# Substitutions in a nanobody directed at an archaeal cyclophilin-like protein

The target was an archaeal protein containing a cyclophilin TM1367-like domain, and the sequence used may represent a single domain of it. The site consisted mainly of strands bearing hydrophobic side chains, bordered by loops rich in polar and charged residues. The binder was a nanobody (VHH) of 122 residues.

Target sequence: MAQRNADKRSTGRRRRLEERTTAATDGGKPFSVSKILCKARVGSGGEATLGLFRHMAPLTVNAIVRALPLESRANVQPKTMVCLFTTVRVGVEKPRVKFARGDLAFLPSGALICIFAREVESDKPLNPLGRVEEGEEVFDRVRSGDVIRLALVP

Starting nanobody: QVQLQESGGGSVQAGGSLTLSCAASGYTGNALAMGWFRQAPGKENEGVAAISSSSGSTTYADSVKGRFTISRDNAKDTVYLRMNSLKPEDTAIYYCASGLFFFLGPGFYSYWGQGTQVTVSS

The two are predicted to dock like this:
Amino acid sequence: MAQRNADKRSTGRRRRLEERTTAATDGGKPFSVSKILCKARVGSGGEATLGLFRHMAPLTVNAIVRALPLESRANVQPKTMVCLFTTVRVGVEKPRVKFARGDLAFLPSGALICIFAREVESDKPLNPLGRVEEGEEVFDRVRSGDVIRLALVP
Amino acid sequence: QVQLQESGGGSVQAGGSLTLSCAASGYTGNALAMGWFRQAPGKENEGVAAISSSSGSTTYADSVKGRFTISRDNAKDTVYLRMNSLKPEDTAIYYCASGLFFFLGPGFYSYWGQGTQVTVSS
Repeated sequence: MAQRNADKRSTGRRRRLEERTTAATDGGKPFSVSKILCKARVGSGGEATLGLFRHMAPLTVNAIVRALPLESRANVQPKTMVCLFTTVRVGVEKPRVKFARGDLAFLPSGALICIFAREVESDKPLNPLGRVEEGEEVFDRVRSGDVIRLALVP
Repeated sequence: QVQLQESGGGSVQAGGSLTLSCAASGYTGNALAMGWFRQAPGKENEGVAAISSSSGSTTYADSVKGRFTISRDNAKDTVYLRMNSLKPEDTAIYYCASGLFFFLGPGFYSYWGQGTQVTVSS
């Protein structure tokens, strides 16, 4: 069965998130899938939960979700960020340049998922993706070359 | 506006040494990576070395490891490329670049200097 069917969720309240993005139509009724949970597992140990926010960059988030599960060797800029190269191809979408610790963003030209360890102002526009929800400290221990696997939380 | 100014290029015989300098201005609190790139006639722009200002971490192209050293003086917002054991194949225009990412792909960098010529005679 398709992953999309298992991923459907209707969060009752919401009004604001509802009008930003609509991931899929199930019977024509609106539902808010503003936050999609991913588990990031580090091969050397530890895991974190990432929240992808469809309203921030819907095409980018959808493309990443479609590519899950994905596995990448981490490329660490110490004290700044952990980067994961992907095969996801999307353009610039609702870009920002300012990010805080725990934010996630995507660099289209390098197909990178970036997980920030500090406040930064980027010289390139990045598609915002969401935030680390739990286990943020795991990324402080990641070293370049560590295998990180991202998968949807069922 | 970020500005980068290279200096220190010139001609040298094979086996010699040069040190390139790059002075940065206009953004120093947000320049998290600086790097050196080079372009020889008929070749693509290639990453040589890069350094993270926040950690001091460095990366080098395989072709220059052990011969070139990148360093940074954060107090002066200056990056250096010390080039030893120069070969004719090192002949190129050398460019300083800056951006958030310190990977060796030129597409990762947003700000570029004008370039300085390095010529290595056999």

Residues are numbered sequentially along each chain, without an antibody numbering scheme. All structures and outcomes came from a structure prediction model, not from measurement, and real binding may differ.

In the starting complex, most of the contact came from CDR3, the nanobody's third binding loop. Its L100, F101, F103 and F108 covered a patch that included target M81, C83, F85, L107, L112, C114 and L126, while its backbone formed hydrogen bonds to target Q77, D123 and K124. CDR2 lay beside target P78 and T80. Each step applied one or more substitutions to the current lead, the best design up to that point, and was compared with it.

## CDR3 and its surroundings

The first step, F101Q, ranked far worse than the starting design. Binder F101 had nested among target M81, C83, L107, L112, C114 and L126, whereas the glutamine variant could not be placed reliably on the target. A polar amide probably made a poor substitute for an aromatic ring among these aliphatic and sulfur-containing side chains, which offer little hydrogen bonding in exchange for lost water.

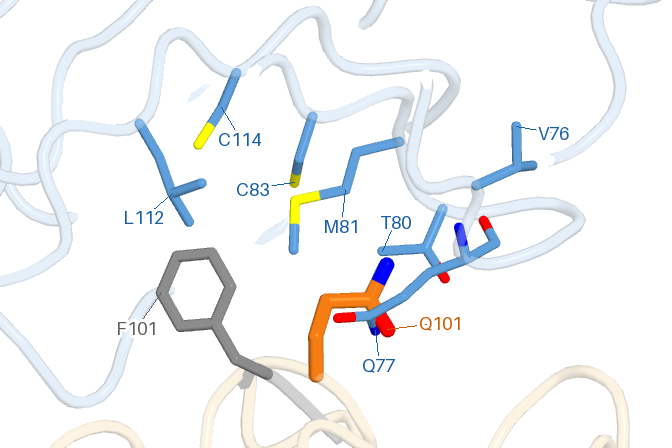
F101Q laid onto the earlier pose, with the old side chain in gray, the new one in orange and target residues, including M81, C83, L112 and C114, in blue. Throughout, dashed lines are the polar contacts of just the one model drawn; the text goes by what most predictions agree on, which may be fewer bonds.

S55G+S110R, spanning CDR2 and CDR3, gave a much poorer predicted binder. Binder S55 had rested against target P78, and binder S110 had contacted and hydrogen-bonded to target D123. Arginine can pair with aspartate, but no dependable complex emerged, perhaps because the space suited only a short side chain. The removal of the serine side chain at position 55 may have mattered as well.

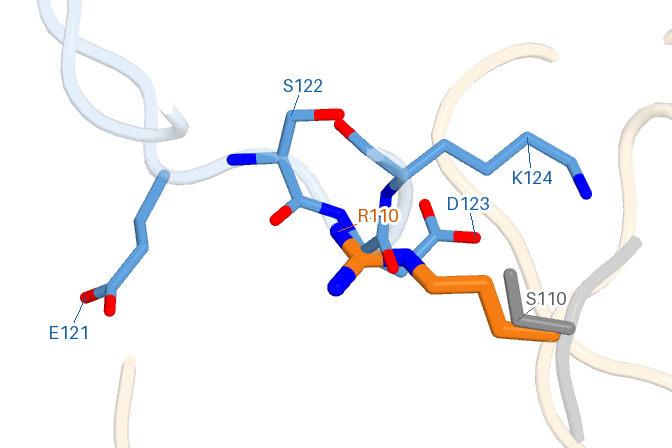
S110R superimposed on the earlier pose, beside target E121, S122, D123 and K124.

With G107W+Y109D in CDR3, predicted affinity decreased sharply. The backbone of binder G107 had formed a hydrogen bond to target K124, which binder Y109 only grazed, and the variant's position was uncertain. Tryptophan may have distorted a loop shape that depended on glycine's flexibility, or aspartate may have been repelled by target D123. The step did not separate these possibilities.

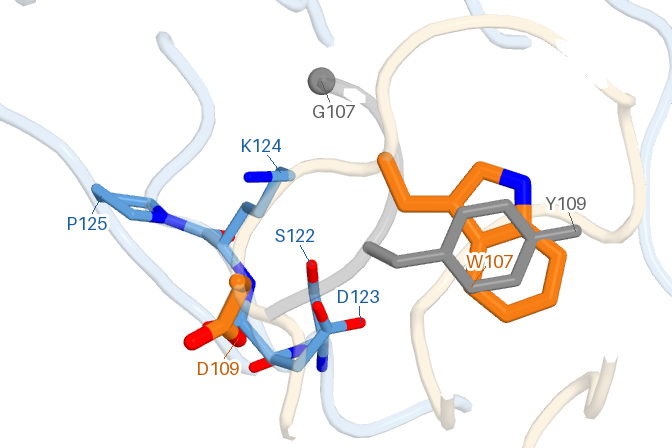
G107W+Y109D laid onto the earlier pose, with target S122, D123, K124 and P125.

F101Y+Y109F made the nanobody far less likely to bind, by the model. The pair added a hydroxyl to the ring in the hydrophobic patch and removed one from a residue in marginal contact with target K124. No convincing binding arrangement remained. The cost of burying a hydroxyl at position 101 was a plausible cause, although the pair alone could not establish it.

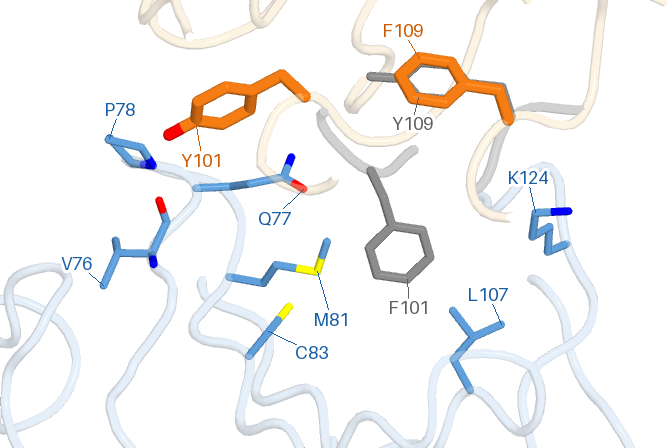
F101Y+Y109F on the earlier pose, with target residues including Q77, M81, C83, L107 and K124.

S98R, at the base of CDR3, ranked much worse than the current lead. Binder S98 had only brushed target D123, yet the arginine variant had no well-defined place on the target. So faint a contact did not explain the result, and the long side chain may instead have disturbed the seating of the loop.

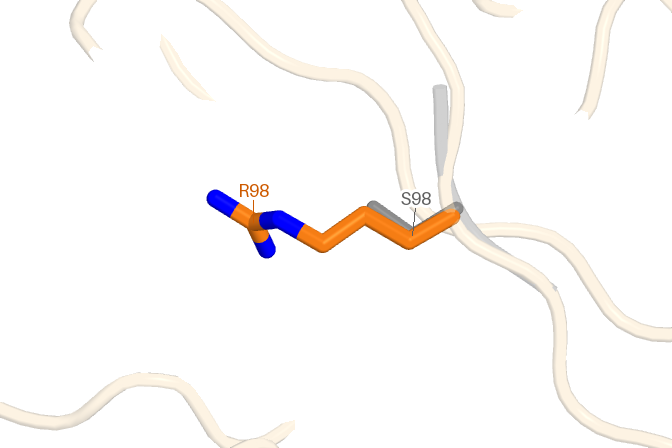
S98R laid onto the earlier pose, with no target residue near enough to be drawn.

The next step, L100G+F102L, brought a large decrease in predicted affinity. Binder L100 had lain against target M81 and S122, with backbone hydrogen bonds to target Q77 and D123, while binder F102 had met Q77 through both close contact and a backbone hydrogen bond. The model could not settle on a complex for the variant. Glycine removed a hydrophobic side chain and probably loosened the backbone, but its effect could not be distinguished from that of losing the ring at position 102.

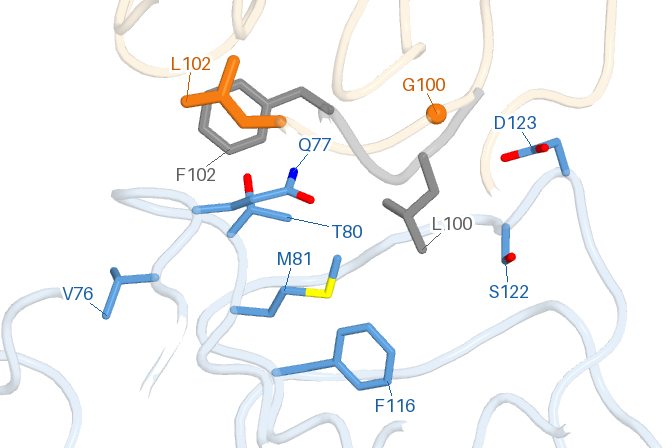
L100G+F102L superimposed on the earlier pose, near target Q77, M81, F116, S122 and D123.

F101Y+S110Y produced a far poorer predicted binder. It altered both the ring seated among the target's hydrophobic residues and the serine bonded to target D123, and no trustworthy new contacts could be assigned. Either the added polarity at position 101 or the added bulk at position 110 could have been responsible.

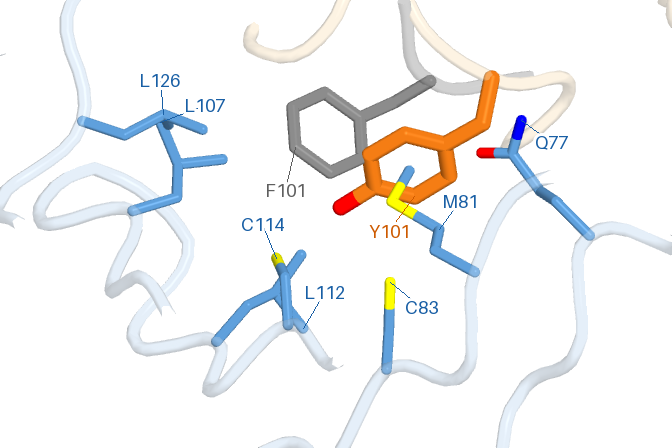
F101Y on the earlier pose, among target M81, C83, L107, L112, C114 and L126.

## Position 30 in CDR1

After N30W, the design was much less likely to bind, by the model. Binder N30 had made no consistent contact with the target, so no lost interaction accounted for the uncertain placement of the variant. The large indole ring may have crowded the edge of the interface or changed the shape of CDR1.

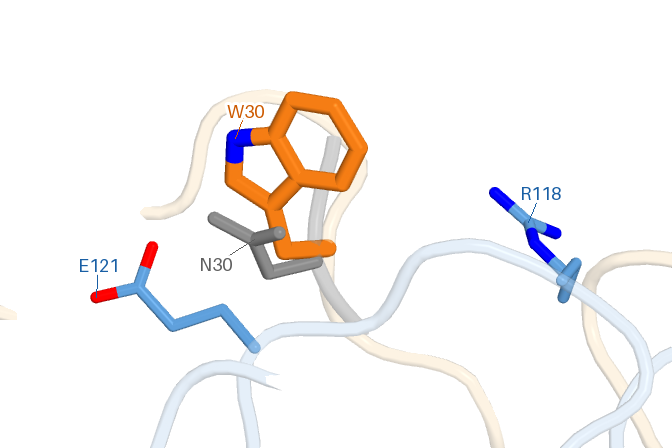
N30W laid onto the earlier pose, near target R118 and E121.

N30S ranked better than the starting design and became the current lead. Where the asparagine had lacked a regular partner, binder S30 made light contact with target E121. In CDR3, binder S110 also gained a backbone hydrogen bond to target D123. Together with the tryptophan result, this suggested that a small side chain at position 30 let the nanobody settle more closely against this target loop.

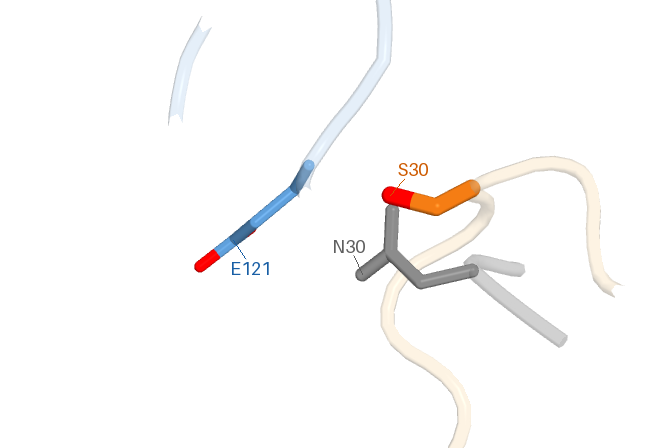
N30S beside target E121.

## The aromatic residues of CDR3

On the lead carrying N30S, F102P decreased predicted affinity greatly. Binder F102 had leaned on target Q77 and hydrogen-bonded to it through the backbone, but the proline variant adopted no reliable orientation. Proline has no backbone NH and restricts the chain's geometry, so it probably compromised that bond in addition to removing the aromatic ring.

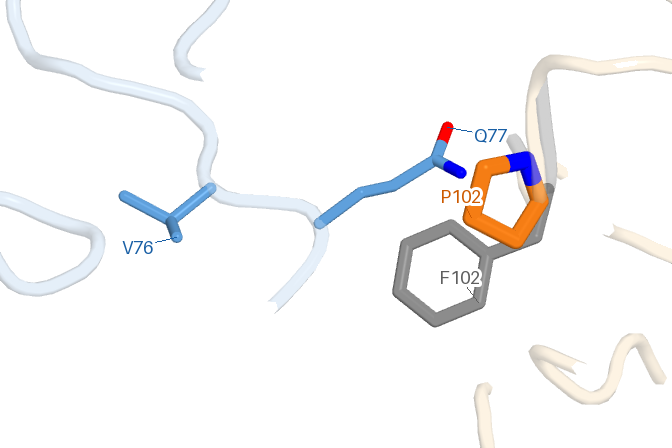
F102P superimposed on the earlier pose, with target V76 and Q77.

F108H ranked far below the current lead. In that lead, binder F108 lay against target L107, whereas the histidine variant's contacts could not be determined with confidence. The smaller, more polar imidazole was presumably a poorer partner for a leucine side chain.

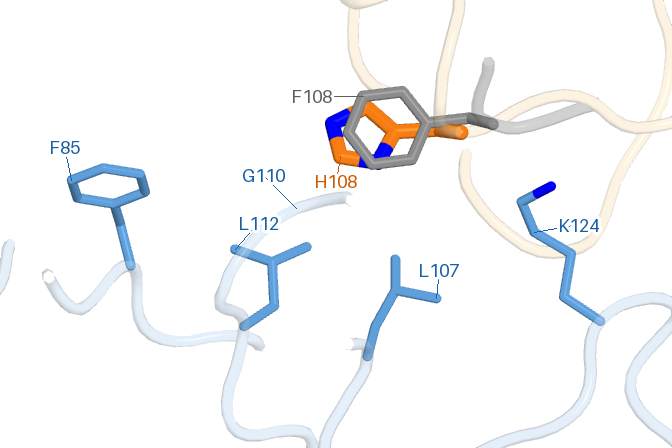
F108H with target F85, L107, G110, L112 and K124.

## The CDR1 and CDR2 edges

L32Y+S54D gave a better predicted binder and was carried forward, together with N30S, as the current lead. In CDR1, L32 had made no lasting contact, but Y32 hydrogen-bonded to the backbone of target E121 and rested against target D123. In CDR2, S54 had formed hydrogen bonds to target T80 and the backbone of target P78, which D54 exchanged for simple contact with P78.

Elsewhere, binder A31 gained a backbone hydrogen bond to target R118, and binder F108 came into contact with target G110. Tyrosine has the reach and the terminal hydroxyl to engage an exposed loop backbone, which made it an attractive explanation. Neither substitution was tried alone, however, so the improvement belonged to the pair.

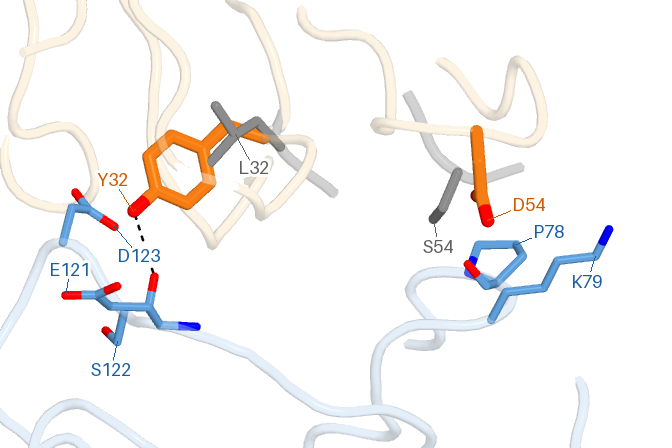
L32Y+S54D with the old binder laid onto the new pose, near target P78, K79, E121, S122 and D123.

## CDR3 from base to tip

Predicted affinity decreased steeply with G99D. Binder G99 had been in slight contact with target D123, and the model found no secure fit for the variant. Aspartate would have put a negative charge near that acidic residue and added a side chain where there had been none, so repulsion and crowding were both plausible.

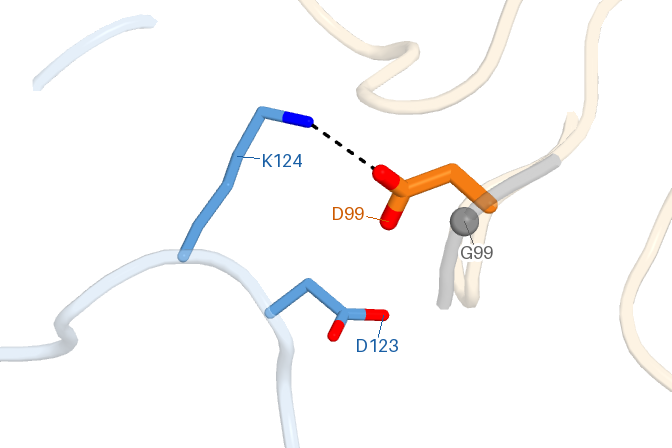
G99D beside target D123 and K124.

F101Y, now made alone, ranked far worse than the current lead. Binder Y101 kept contact with target M81 and L107 but lost C83, L112, C114 and L126, instead touching target K124 and hydrogen-bonding to target S122. CDR1 was affected too: A31 lost its bond to target R118, and Y32 lost its interactions with target E121 and D123.

The hydroxyl appeared to draw the ring away from the hydrophobic pocket toward a polar partner, and the new hydrogen bond did not compensate. This was consistent with F101Y having contributed to the outcomes of the earlier pairs that contained it.

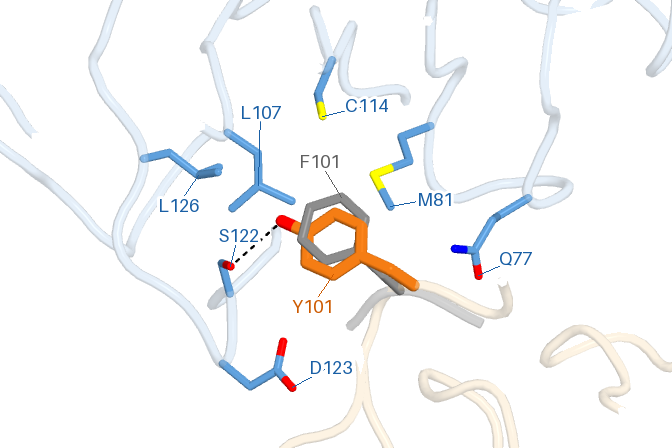
F101Y among target residues including M81, L107, C114, S122 and L126.

By the model, L100K+P106R was far less likely to bind. Binder L100 had fitted against target M81, V120 and S122 while its backbone bonded to target Q77 and D123, and binder P106 had no regular contact. The variant yielded no credible complex. A charged lysine beside methionine and valine was a likely liability, in keeping with the earlier pair that also removed this leucine, but an effect of the arginine could not be excluded.

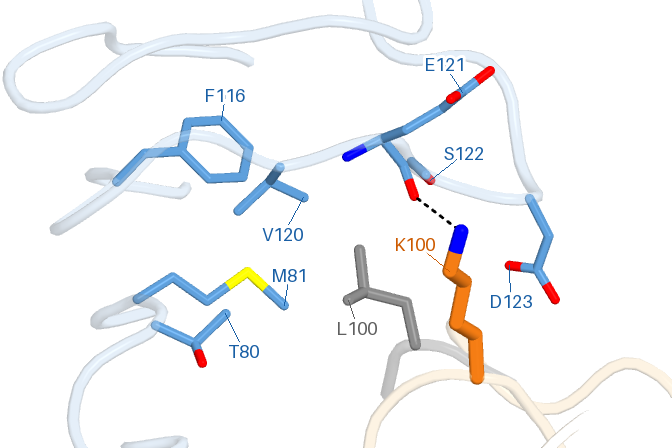
L100K with target residues including M81, F116, V120, S122 and D123.

G29K+F102P was a poorer predicted binder than the current lead. Position 29 in CDR1 made no persistent contact as either glycine or lysine. Binder P102 still touched target Q77 but lacked the backbone hydrogen bond, while binder S53 gained a hydrogen bond to Q77. Other hydrogen bonds disappeared, from the binder A31 backbone to target R118, from binder Y32 to target E121, and from the binder S110 backbone to target D123.

These changes supported the inference that proline disrupted backbone pairing at position 102. The penalty was milder than for F102P alone, but both the lead and the accompanying substitution differed, so the reason was unclear.

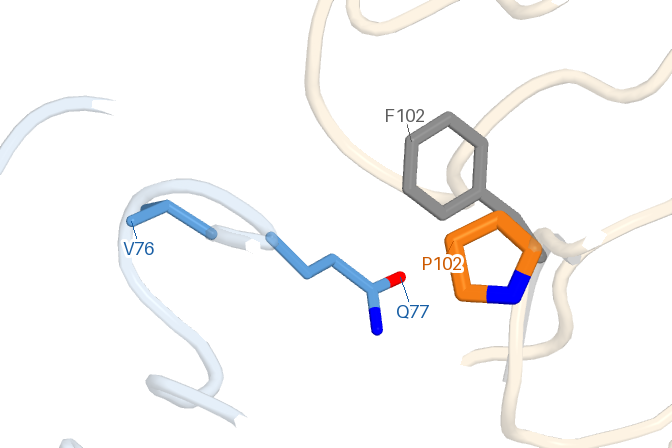
F102P beside target V76 and Q77.

P106Q left predicted affinity essentially unchanged, and the current lead was retained. Neither proline nor glutamine engaged the target consistently at this CDR3 position. The side chain probably contributed little to the interface, and the loop did not appear to need proline's rigidity there.

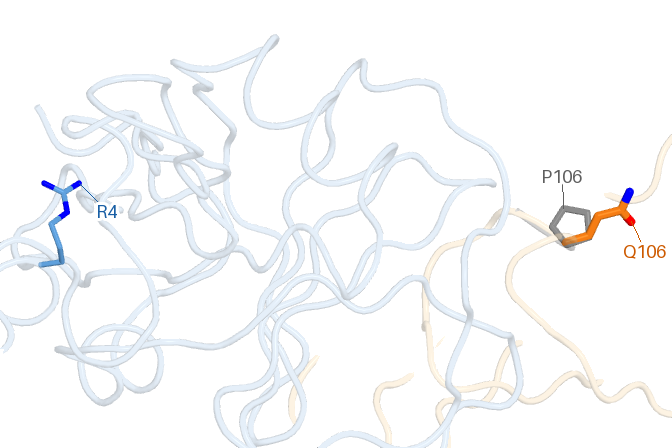
P106Q with target R4.

F103T ranked much worse than the current lead. Binder F103 had spread across target N75, C83, F85 and L112, whereas T103 maintained no contact with the target. The short, polar threonine was probably unable to reach the largely hydrophobic strand surface that the ring had covered.

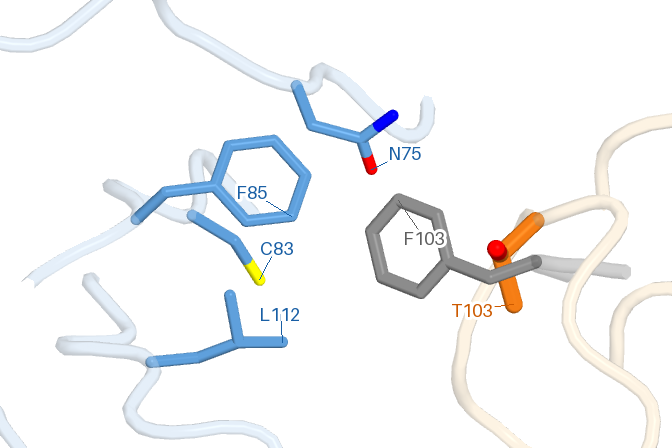
F103T with target N75, C83, F85 and L112.

## The interface as a whole

The best design overall was N30S+L32Y+S54D, which ranked far better than the starting nanobody and had a confidently predicted interface.

Final nanobody: QVQLQESGGGSVQAGGSLTLSCAASGYTGSAYAMGWFRQAPGKENEGVAAISSDSGSTTYADSVKGRFTISRDNAKDTVYLRMNSLKPEDTAIYYCASGLFFFLGPGFYSYWGQGTQVTVSS

The CDR3 sequence was unchanged and still covered the hydrophobic patch, with binder S110 and Y111 both meeting target D123. CDR1 had joined the interface, with S30 and Y32 hydrogen-bonding to the backbone of target E121 and the A31 backbone bonding to target R118. In CDR2, D54 rested against target P78.

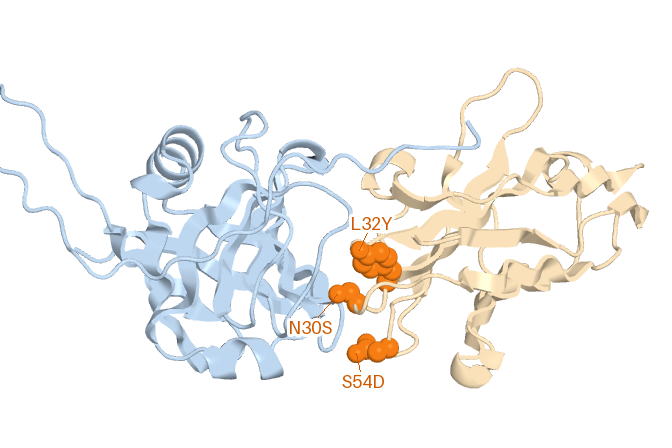
The whole final complex, with the target in pale blue, the binder in pale orange and the side chains that differ from the start as orange spheres.

For this target, the predictions favored a hydrophobic CDR3 held in place by backbone hydrogen bonds. The clearest preferences were for phenylalanine at binder position 101, in the pocket around target M81, C83 and C114, at position 103, over target F85 and L112, and at position 108, against target L107. They also favored a residue at position 102 able to keep its backbone bond to target Q77. Binder L100, G107 and S110 appeared worth preserving, although each was changed only as part of a pair.

At the edge of the site, the predictions favored a small serine at binder position 30, and tyrosine at 32 together with aspartate at 54, a combination that brought CDR1 onto the target loop from R118 to D123. Binder position 106 tolerated glutamine. The changes to avoid, by the model, were more polar replacements at 101, 103 or 108, even a single added hydroxyl at 101, along with proline at 102, tryptophan at 30, and arginine at 98 or aspartate at 99 at the base of CDR3.